Nanobody variants against an AsnC/Lrp ligand binding domain

The target is the transcription regulator AsnC/Lrp ligand binding domain-containing protein.

Target sequence: MASEAVTKVAWVLIEVDPGMEREVYQQLLELENITETHIVFGPKDIVVKIEFLSEREMTETLIGKMRMVSGIKDTTTMIALEV

Starting nanobody, numbered sequentially along the chain: QVQLVESGGGLVQAGGSLRLSCAASGLTLSTTILAWFRRAPGKEREFVAAIDWSDGITYYADSVKGRFTISRDHAKNTVSLQMNSLRPEDTAVYYCAADEETGSTSSGIITGRWYWGQGTRVTVSA

In silico complex, binder last:
Amino acid sequence: MASEAVTKVAWVLIEVDPGMEREVYQQLLELENITETHIVFGPKDIVVKIEFLSEREMTETLIGKMRMVSGIKDTTTMIALEV
Amino acid sequence: QVQLVESGGGLVQAGGSLRLSCAASGLTLSTTILAWFRRAPGKEREFVAAIDWSDGITYYADSVKGRFTISRDHAKNTVSLQMNSLRPEDTAVYYCAADEETGSTSSGIITGRWYWGQGTRVTVSA
């Protein structure tokens, strides 16, 4: 079995510019590798789930896709441990 | 304080070349991915190219592959975008951007702080 192709998961906490939550949310829904997107209460504004096969794919999603979204200030990516 | 200062924009004829530069200061570059984005008149901002400062891995939008080259200069703490075979549709304000990261995949947490330069204008005439 080709275990090299195991899908990995990361959760990304996103802080947005004030008032941009819905605009950022709608734009994130269009991105392929993002499988969950939620506006949340708390110190961050949006949480997303990213599925990826490699660090290159994760980087491409963060830089090449999410950076095109207007209104994002910062991100914190938490890579899921396999249990 | 983080500063990203773009230079090298200007007016150029189609088919020509231009080299943009971005001077970065106030960042831990060894943990930073530097990028170029552009915004054409009446359009949304779009990704152009990026480079991971530490390992030199590059990323390009399909629309610029083969024509644009991103590179880094460790001595000057700059990132450059060599733009060849320019077309009128490359006309835009070009922004330098940085994603300064802390943490690692081995720690399981990566925090990215996103910074933008003020932009440099590129006009490509027919």

All structures and binding effects described here are computed rather than measured.

The first design, with I33W in CDR1 and A97Y in CDR3 of the binder, is predicted to lose affinity. Both side chains grow much larger, but neither this variant nor the start can be placed reliably on the target, so no contact explains the loss. The start remains the parent sequence, on which the next design builds.

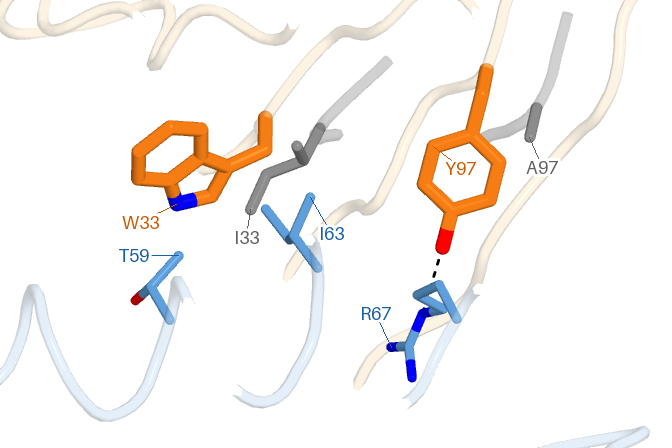
I33W and A97Y near target Thr59, Ile63 and Arg67, with old side chains in gray, new ones in orange and target residues in blue. Only one of the repeated predictions is pictured each time, with dashes for its possible hydrogen bonds; the text goes by what most predictions agree on, which may be fewer bonds.

With W114R in CDR3, affinity is estimated to be far higher than that of the parent sequence. A defined pose emerges, in which binder Arg114 pairs its backbone with target Lys73, rests against that residue, and hydrogen bonds to the backbone of target Arg67 and Val69. Arginine probably suits this spot because a helix ends here, exposing carbonyls to its several donors. W114R is carried forward.

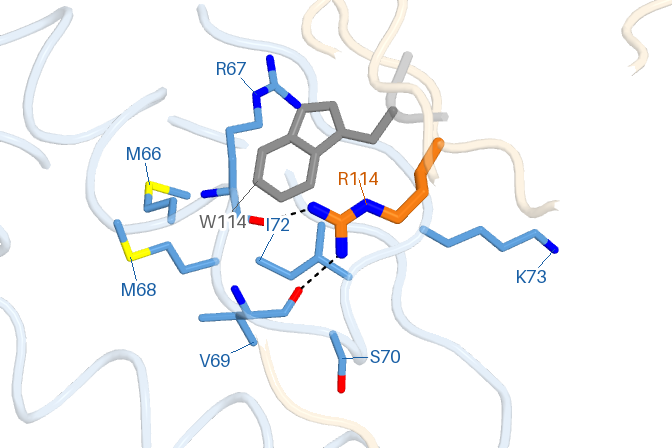
W114R with target Arg67, Val69, Ile72 and Lys73.

Combining Y59T in CDR2 with G112L and R114S in CDR3 greatly destabilizes the modelled complex. No reliable pose remains. In the parent, binder Tyr59 lies against target Gly64 and Met68, and binder Gly112 pairs with the backbone of target Thr75. Losing the arginine may be enough, but the effects cannot be separated.

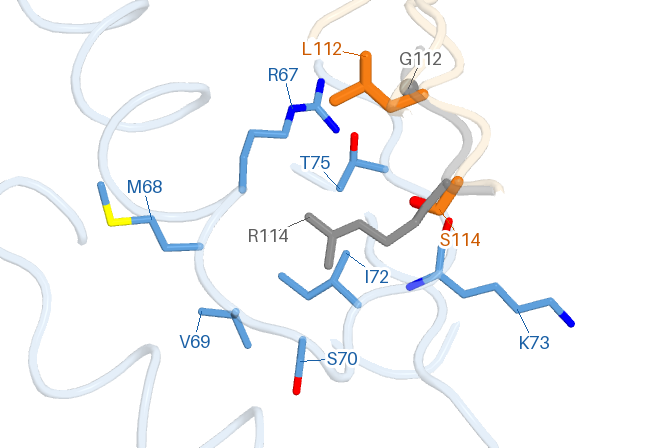
R114S and G112L laid onto the parent's pose, beside target Arg67, Lys73 and Thr75.

The R114V variant is predicted to lose much of its affinity. This replacement alone leaves the pose undefined, presumably because a short hydrocarbon side chain offers nothing to the carbonyls of target Arg67 and Val69.

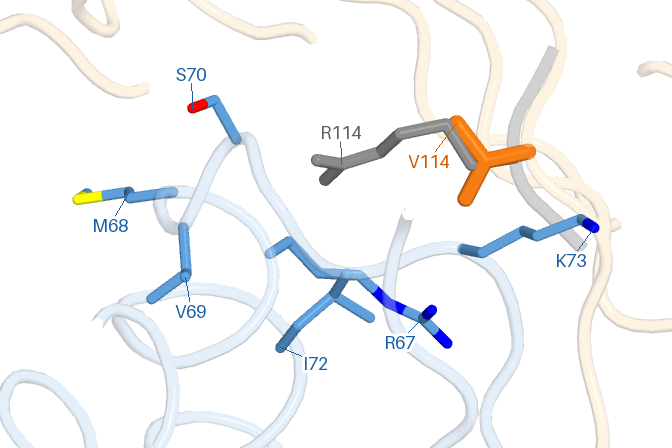
R114V laid onto the parent's pose, beside target Arg67, Val69 and Lys73.

For I110H in CDR3, estimated affinity falls far below the parent's. Histidine keeps the backbone hydrogen bond to target Thr77, while binder Arg114 stops leaning on target Lys73. An aliphatic side chain may fit better here, though the contacts hardly explain so large a drop.

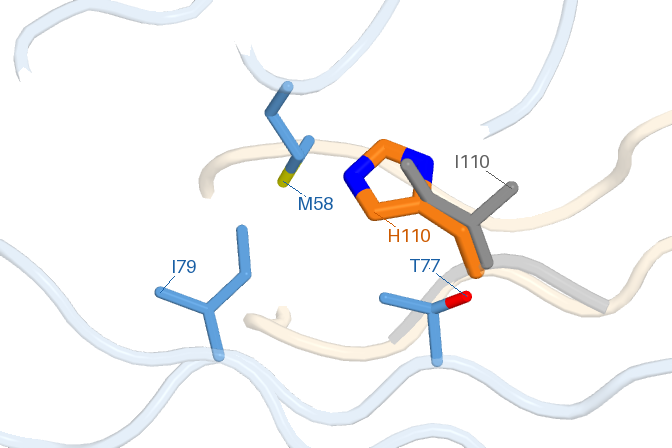
I110H with target Met58, Thr77 and Ile79.

G108S, also in CDR3, is expected to destabilize the complex. Serine retains the backbone bond to target Ile79 and adds packing there, and binder Asp99 gains a salt bridge to target Arg67. Against that, binder Arg114 loses its packing with target Lys73. Glycine may allow a backbone shape that a side chain disturbs.

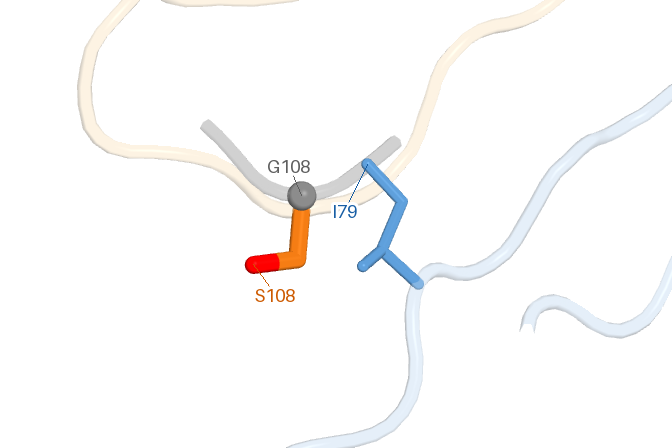
G108S beside target Ile79.

The CDR3 variant carrying T111I and R114W suffers a large predicted loss of affinity. Binder Thr111 touches target Thr76 in the parent, but the variant finds no convincing placement. That echoes the start, which also has tryptophan at 114.

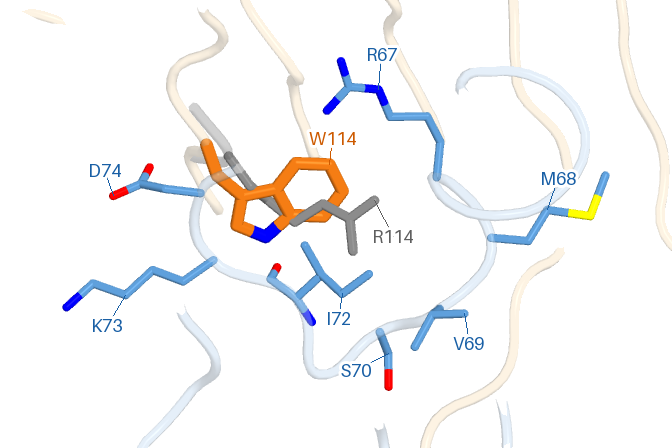
R114W laid onto the parent's pose, near target Arg67, Val69 and Lys73.

With D99I, I109Y and G112A in CDR3, affinity is estimated to be far lower than the parent's. Binder Ile99 still meets target Arg67, and Ala112 keeps the backbone bond to target Thr75. Binder Tyr109 lies against target Thr76 and Met78, where isoleucine only grazes the strand. Binder Arg114 again loses its packing with target Lys73, but the contacts reveal no clear culprit.

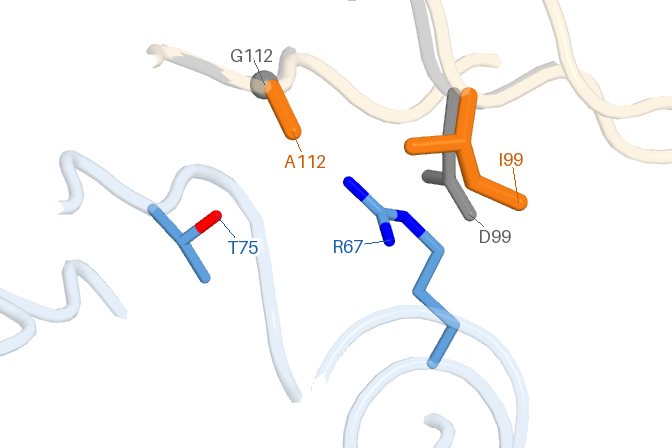
G112A and D99I with target Arg67 and Thr75.

D99E with G108M destabilizes the modelled complex. The longer Glu99 reaches a salt bridge with target Arg67, Met108 adds packing with target Ile79, and binder Arg114 picks up target Ile72. As with G108S, extra contacts accompany a poorer result, suggesting a cost to replacing the glycine.

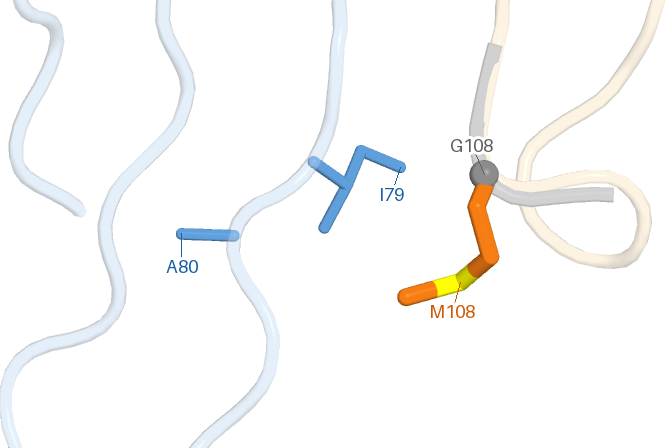
G108M beside target Ile79 and Ala80.

The variant with I33S and D99W is predicted to gain affinity. Where aspartate touches only target Arg67, the broad indole also covers Ile72, Asp74 and Thr75, spanning helix and strand. Binder residue 33 trades target Ile63 for Arg67, which now forms a salt bridge with binder Asp52. Binder Arg113 and Trp116 also reach target Asp74 and Ser70, respectively. The small serine may make room for the tryptophan, but neither is tested alone. Both join the parent sequence.

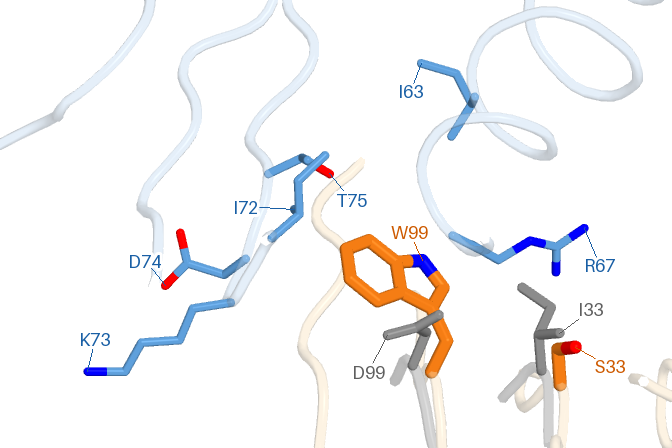
D99W and I33S with target Ile63, Arg67, Ile72, Asp74 and Thr75.

The R114Q variant's affinity is estimated to be far below that of the new parent. Glutamine keeps the backbone pairing with target Lys73 but loses the arginine's bonds to the backbone of Arg67, Val69 and, in this parent, Ile72. Binder Phe37 and Trp116 also come away from target Ser70. Polarity alone seems insufficient without arginine's reach and charge.

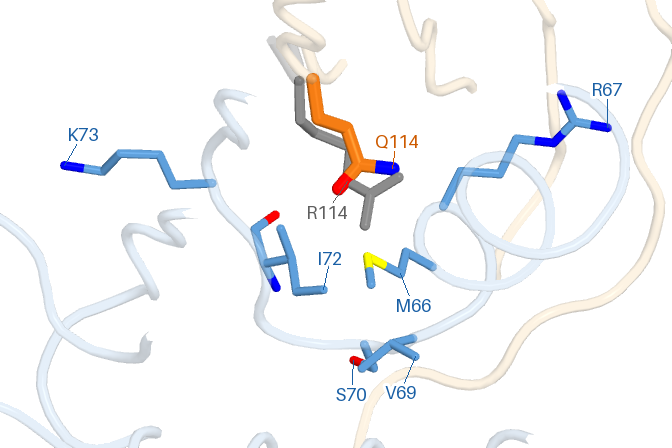
R114Q with target Arg67, Val69, Ser70, Ile72 and Lys73.

W99E and T105H, both in CDR3, are predicted to destabilize the complex. Histidine adds target Phe52 and Met58 to the threonine's contacts with Glu55 and Ile79. Glutamate, however, only brushes target Arg67 and Thr75, and binder Ser33, Tyr59 and Arg114 each lose packing. Removing the indole plausibly outweighs any gain at 105.

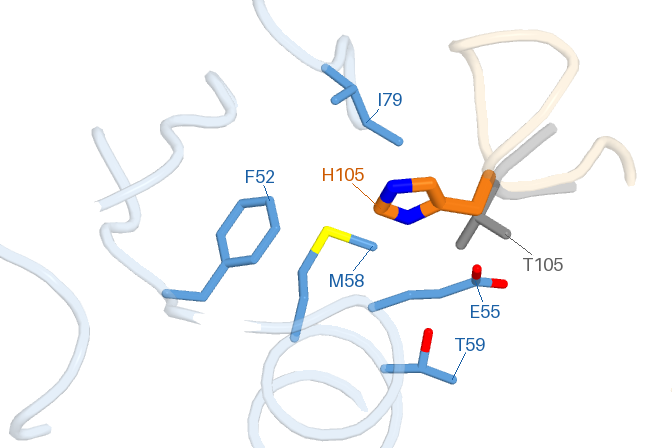
T105H among target Phe52, Glu55, Met58 and Ile79.

The variant with W99Y and R113E in CDR3 is expected to lose affinity sharply. It has no dependable pose to inspect. Glutamate at 113 would put a negative charge beside target Asp74, and tyrosine may cover less than tryptophan, so either could contribute.

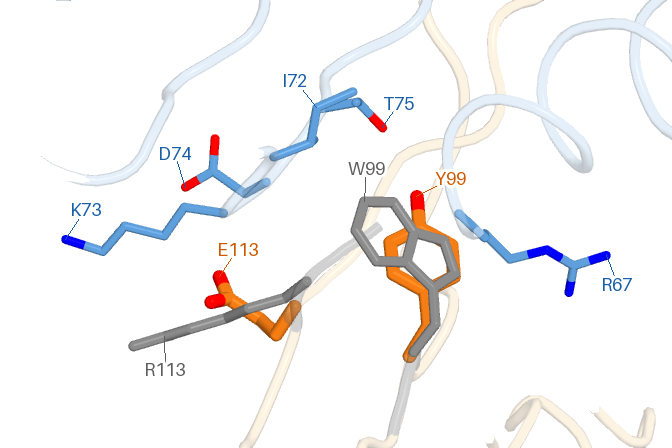
W99Y and R113E laid onto the parent's pose, near target Arg67, Ile72 and Asp74.

With T111I alone, estimated affinity is far lower than the parent's. Threonine rests against target Thr76, whereas isoleucine leaves the whole pose uncertain. Both are beta-branched, so the missing hydroxyl may matter, although no contact shows why.

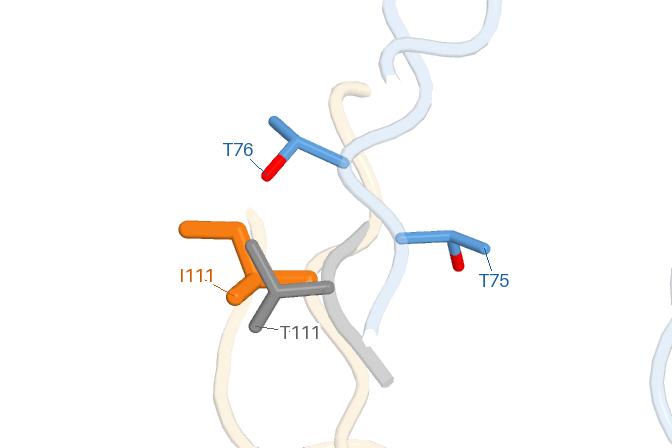
T111I beside target Thr75 and Thr76.

Together, T105Y, G112L and R114Y destabilize the modelled complex. Binder Tyr105 reaches target Phe52 and Met58, and binder Leu112 adds target Leu62 while staying paired with Thr75. Binder Tyr114 keeps its backbone pairing and spreads over target Arg67, Ile72, Lys73 and Asp74, but makes none of the arginine's side-chain hydrogen bonds. Binder Ser33 leaves target Arg67, and binder Phe37 and Arg45 let go of target Ser70. The new packing probably repays only part of what is lost.

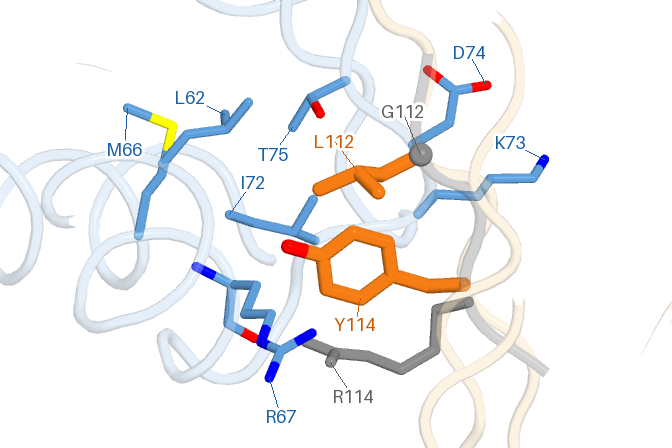
R114Y and G112L with target Leu62, Arg67, Ile72, Lys73, Asp74 and Thr75.

The CDR3 variant with E101L and R114A is predicted to lose a great deal of affinity. Leucine settles against target Ile63, which glutamate only skims, and binder Trp99 and Ile110 gain contacts with target Leu62. Alanine, though, retains only the backbone pairing with target Lys73. Binder Arg45 and Trp116 lose target Ser70, and binder Thr111 loses target Thr76. Given the single replacements at 114, the missing arginine is the likelier cause.

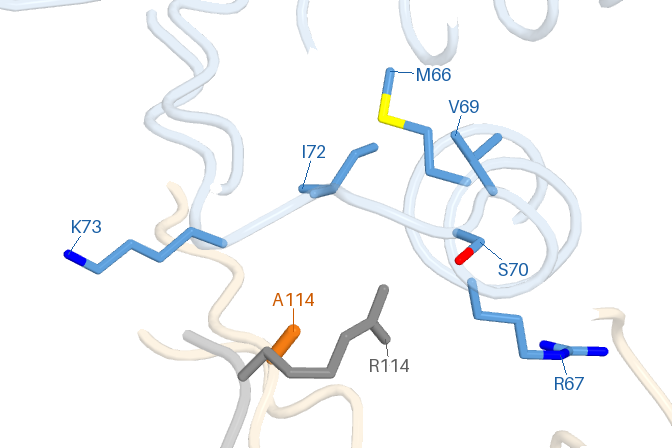
R114A with target Arg67, Val69, Ser70, Ile72 and Lys73.

With T105F, T111Y and G112S, affinity is estimated to be higher than that of the parent sequence. The ring of binder Phe105 keeps target Glu55 and Ile79 and reaches Phe52 and Met58, a largely hydrophobic patch that should suit it. Tyr111 still meets target Thr76, and Ser112 preserves the backbone bond to target Thr75. Binder Ile109 settles onto target Thr76 and Met78, while Trp99 loses target Asp74 and Arg114 shifts its packing from target Lys73 to Ser70. The credit cannot be divided, and all three replacements are carried forward.

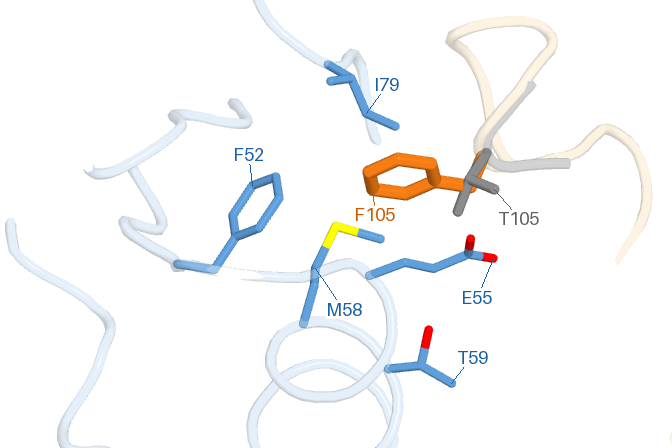
T105F among target Phe52, Glu55, Met58 and Ile79.

F105K, G108M and S112Q are predicted to destabilize the complex severely. Lysine touches only target Glu55, giving up the ring's three hydrophobic partners. Binder Met108 adds packing with target Ile79, and binder Gln112 adds a hydrogen bond to target Thr75, but binder Ile109 lifts off target Thr76 and Met78. Uncovering the patch and replacing the glycine may both contribute.

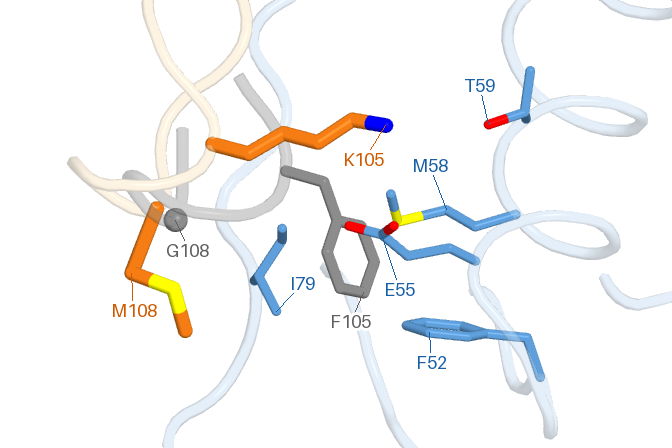
F105K and G108M with target Phe52, Glu55, Met58 and Ile79.

The variant with W99F, F105T and I110L is expected to lose much of its affinity. The smaller ring at 99 holds target Arg67 but loses Ile72 and Thr75. Binder Thr105 hydrogen bonds to target Glu55 yet falls short of Phe52 and Met58, while binder Leu110 keeps the backbone bond to target Thr77. Binder Ser33 and Ile109 also lose packing. A new salt bridge from binder Glu101 to target Arg67 apparently cannot make up for the reduced coverage.

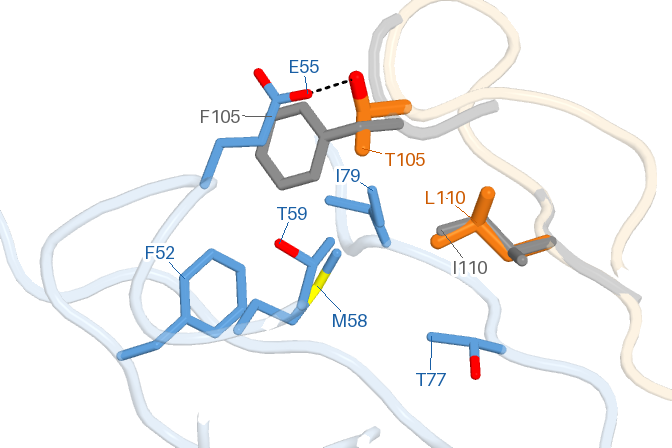
F105T and I110L with target Phe52, Glu55, Met58, Thr77 and Ile79.

The best design of the series carries I33S, D99W, T105F, T111Y, G112S and W114R. It is predicted to bind far better than the start, and its interface is modelled with confidence.

Final nanobody: QVQLVESGGGLVQAGGSLRLSCAASGLTLSTTSLAWFRRAPGKEREFVAAIDWSDGITYYADSVKGRFTISRDHAKNTVSLQMNSLRPEDTAVYYCAAWEETGSFSSGIIYSRRYWGQGTRVTVSA

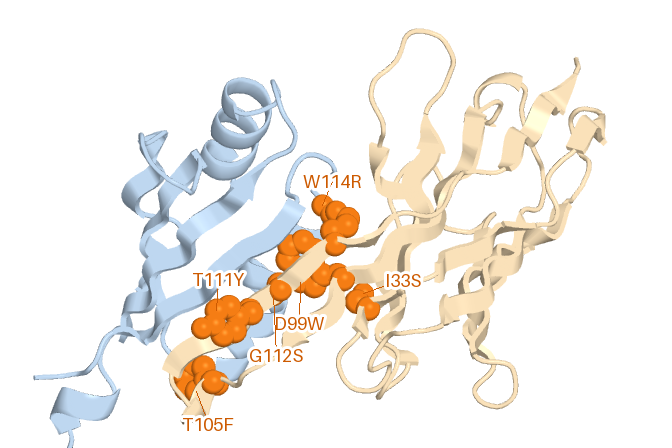
The whole final complex, with the target in pale blue, the binder in pale orange and the side chains that differ from the start as orange spheres.

The predictions favor a binder whose CDR3 runs alongside the target's strand, pairing the backbone of binder positions 108, 110, 112 and 114 with target Ile79, Thr77, Thr75 and Lys73. The clearest preference is for arginine at 114, bonding to the backbone of target Arg67, Val69 and Ile72. Large rings are favored at two further positions, though only in combined replacements: tryptophan at 99, accompanied by serine at 33, over target Arg67, Ile72 and Thr75, and phenylalanine at 105 on target Phe52, Met58 and Ile79. Binder Phe37, Phe47 and Tyr59 surround target Met68, and binder Asp52 balances the charge of target Arg67.

Along the paired stretch of the binder, the predictions favor glycine at 108, isoleucine at 109 and 110, threonine or tyrosine at 111, and glycine or serine at 112. They argue against replacing Arg114, shrinking the ring at 99 or removing the one at 105, adding a side chain at 108, and placing histidine at 110 or isoleucine at 111.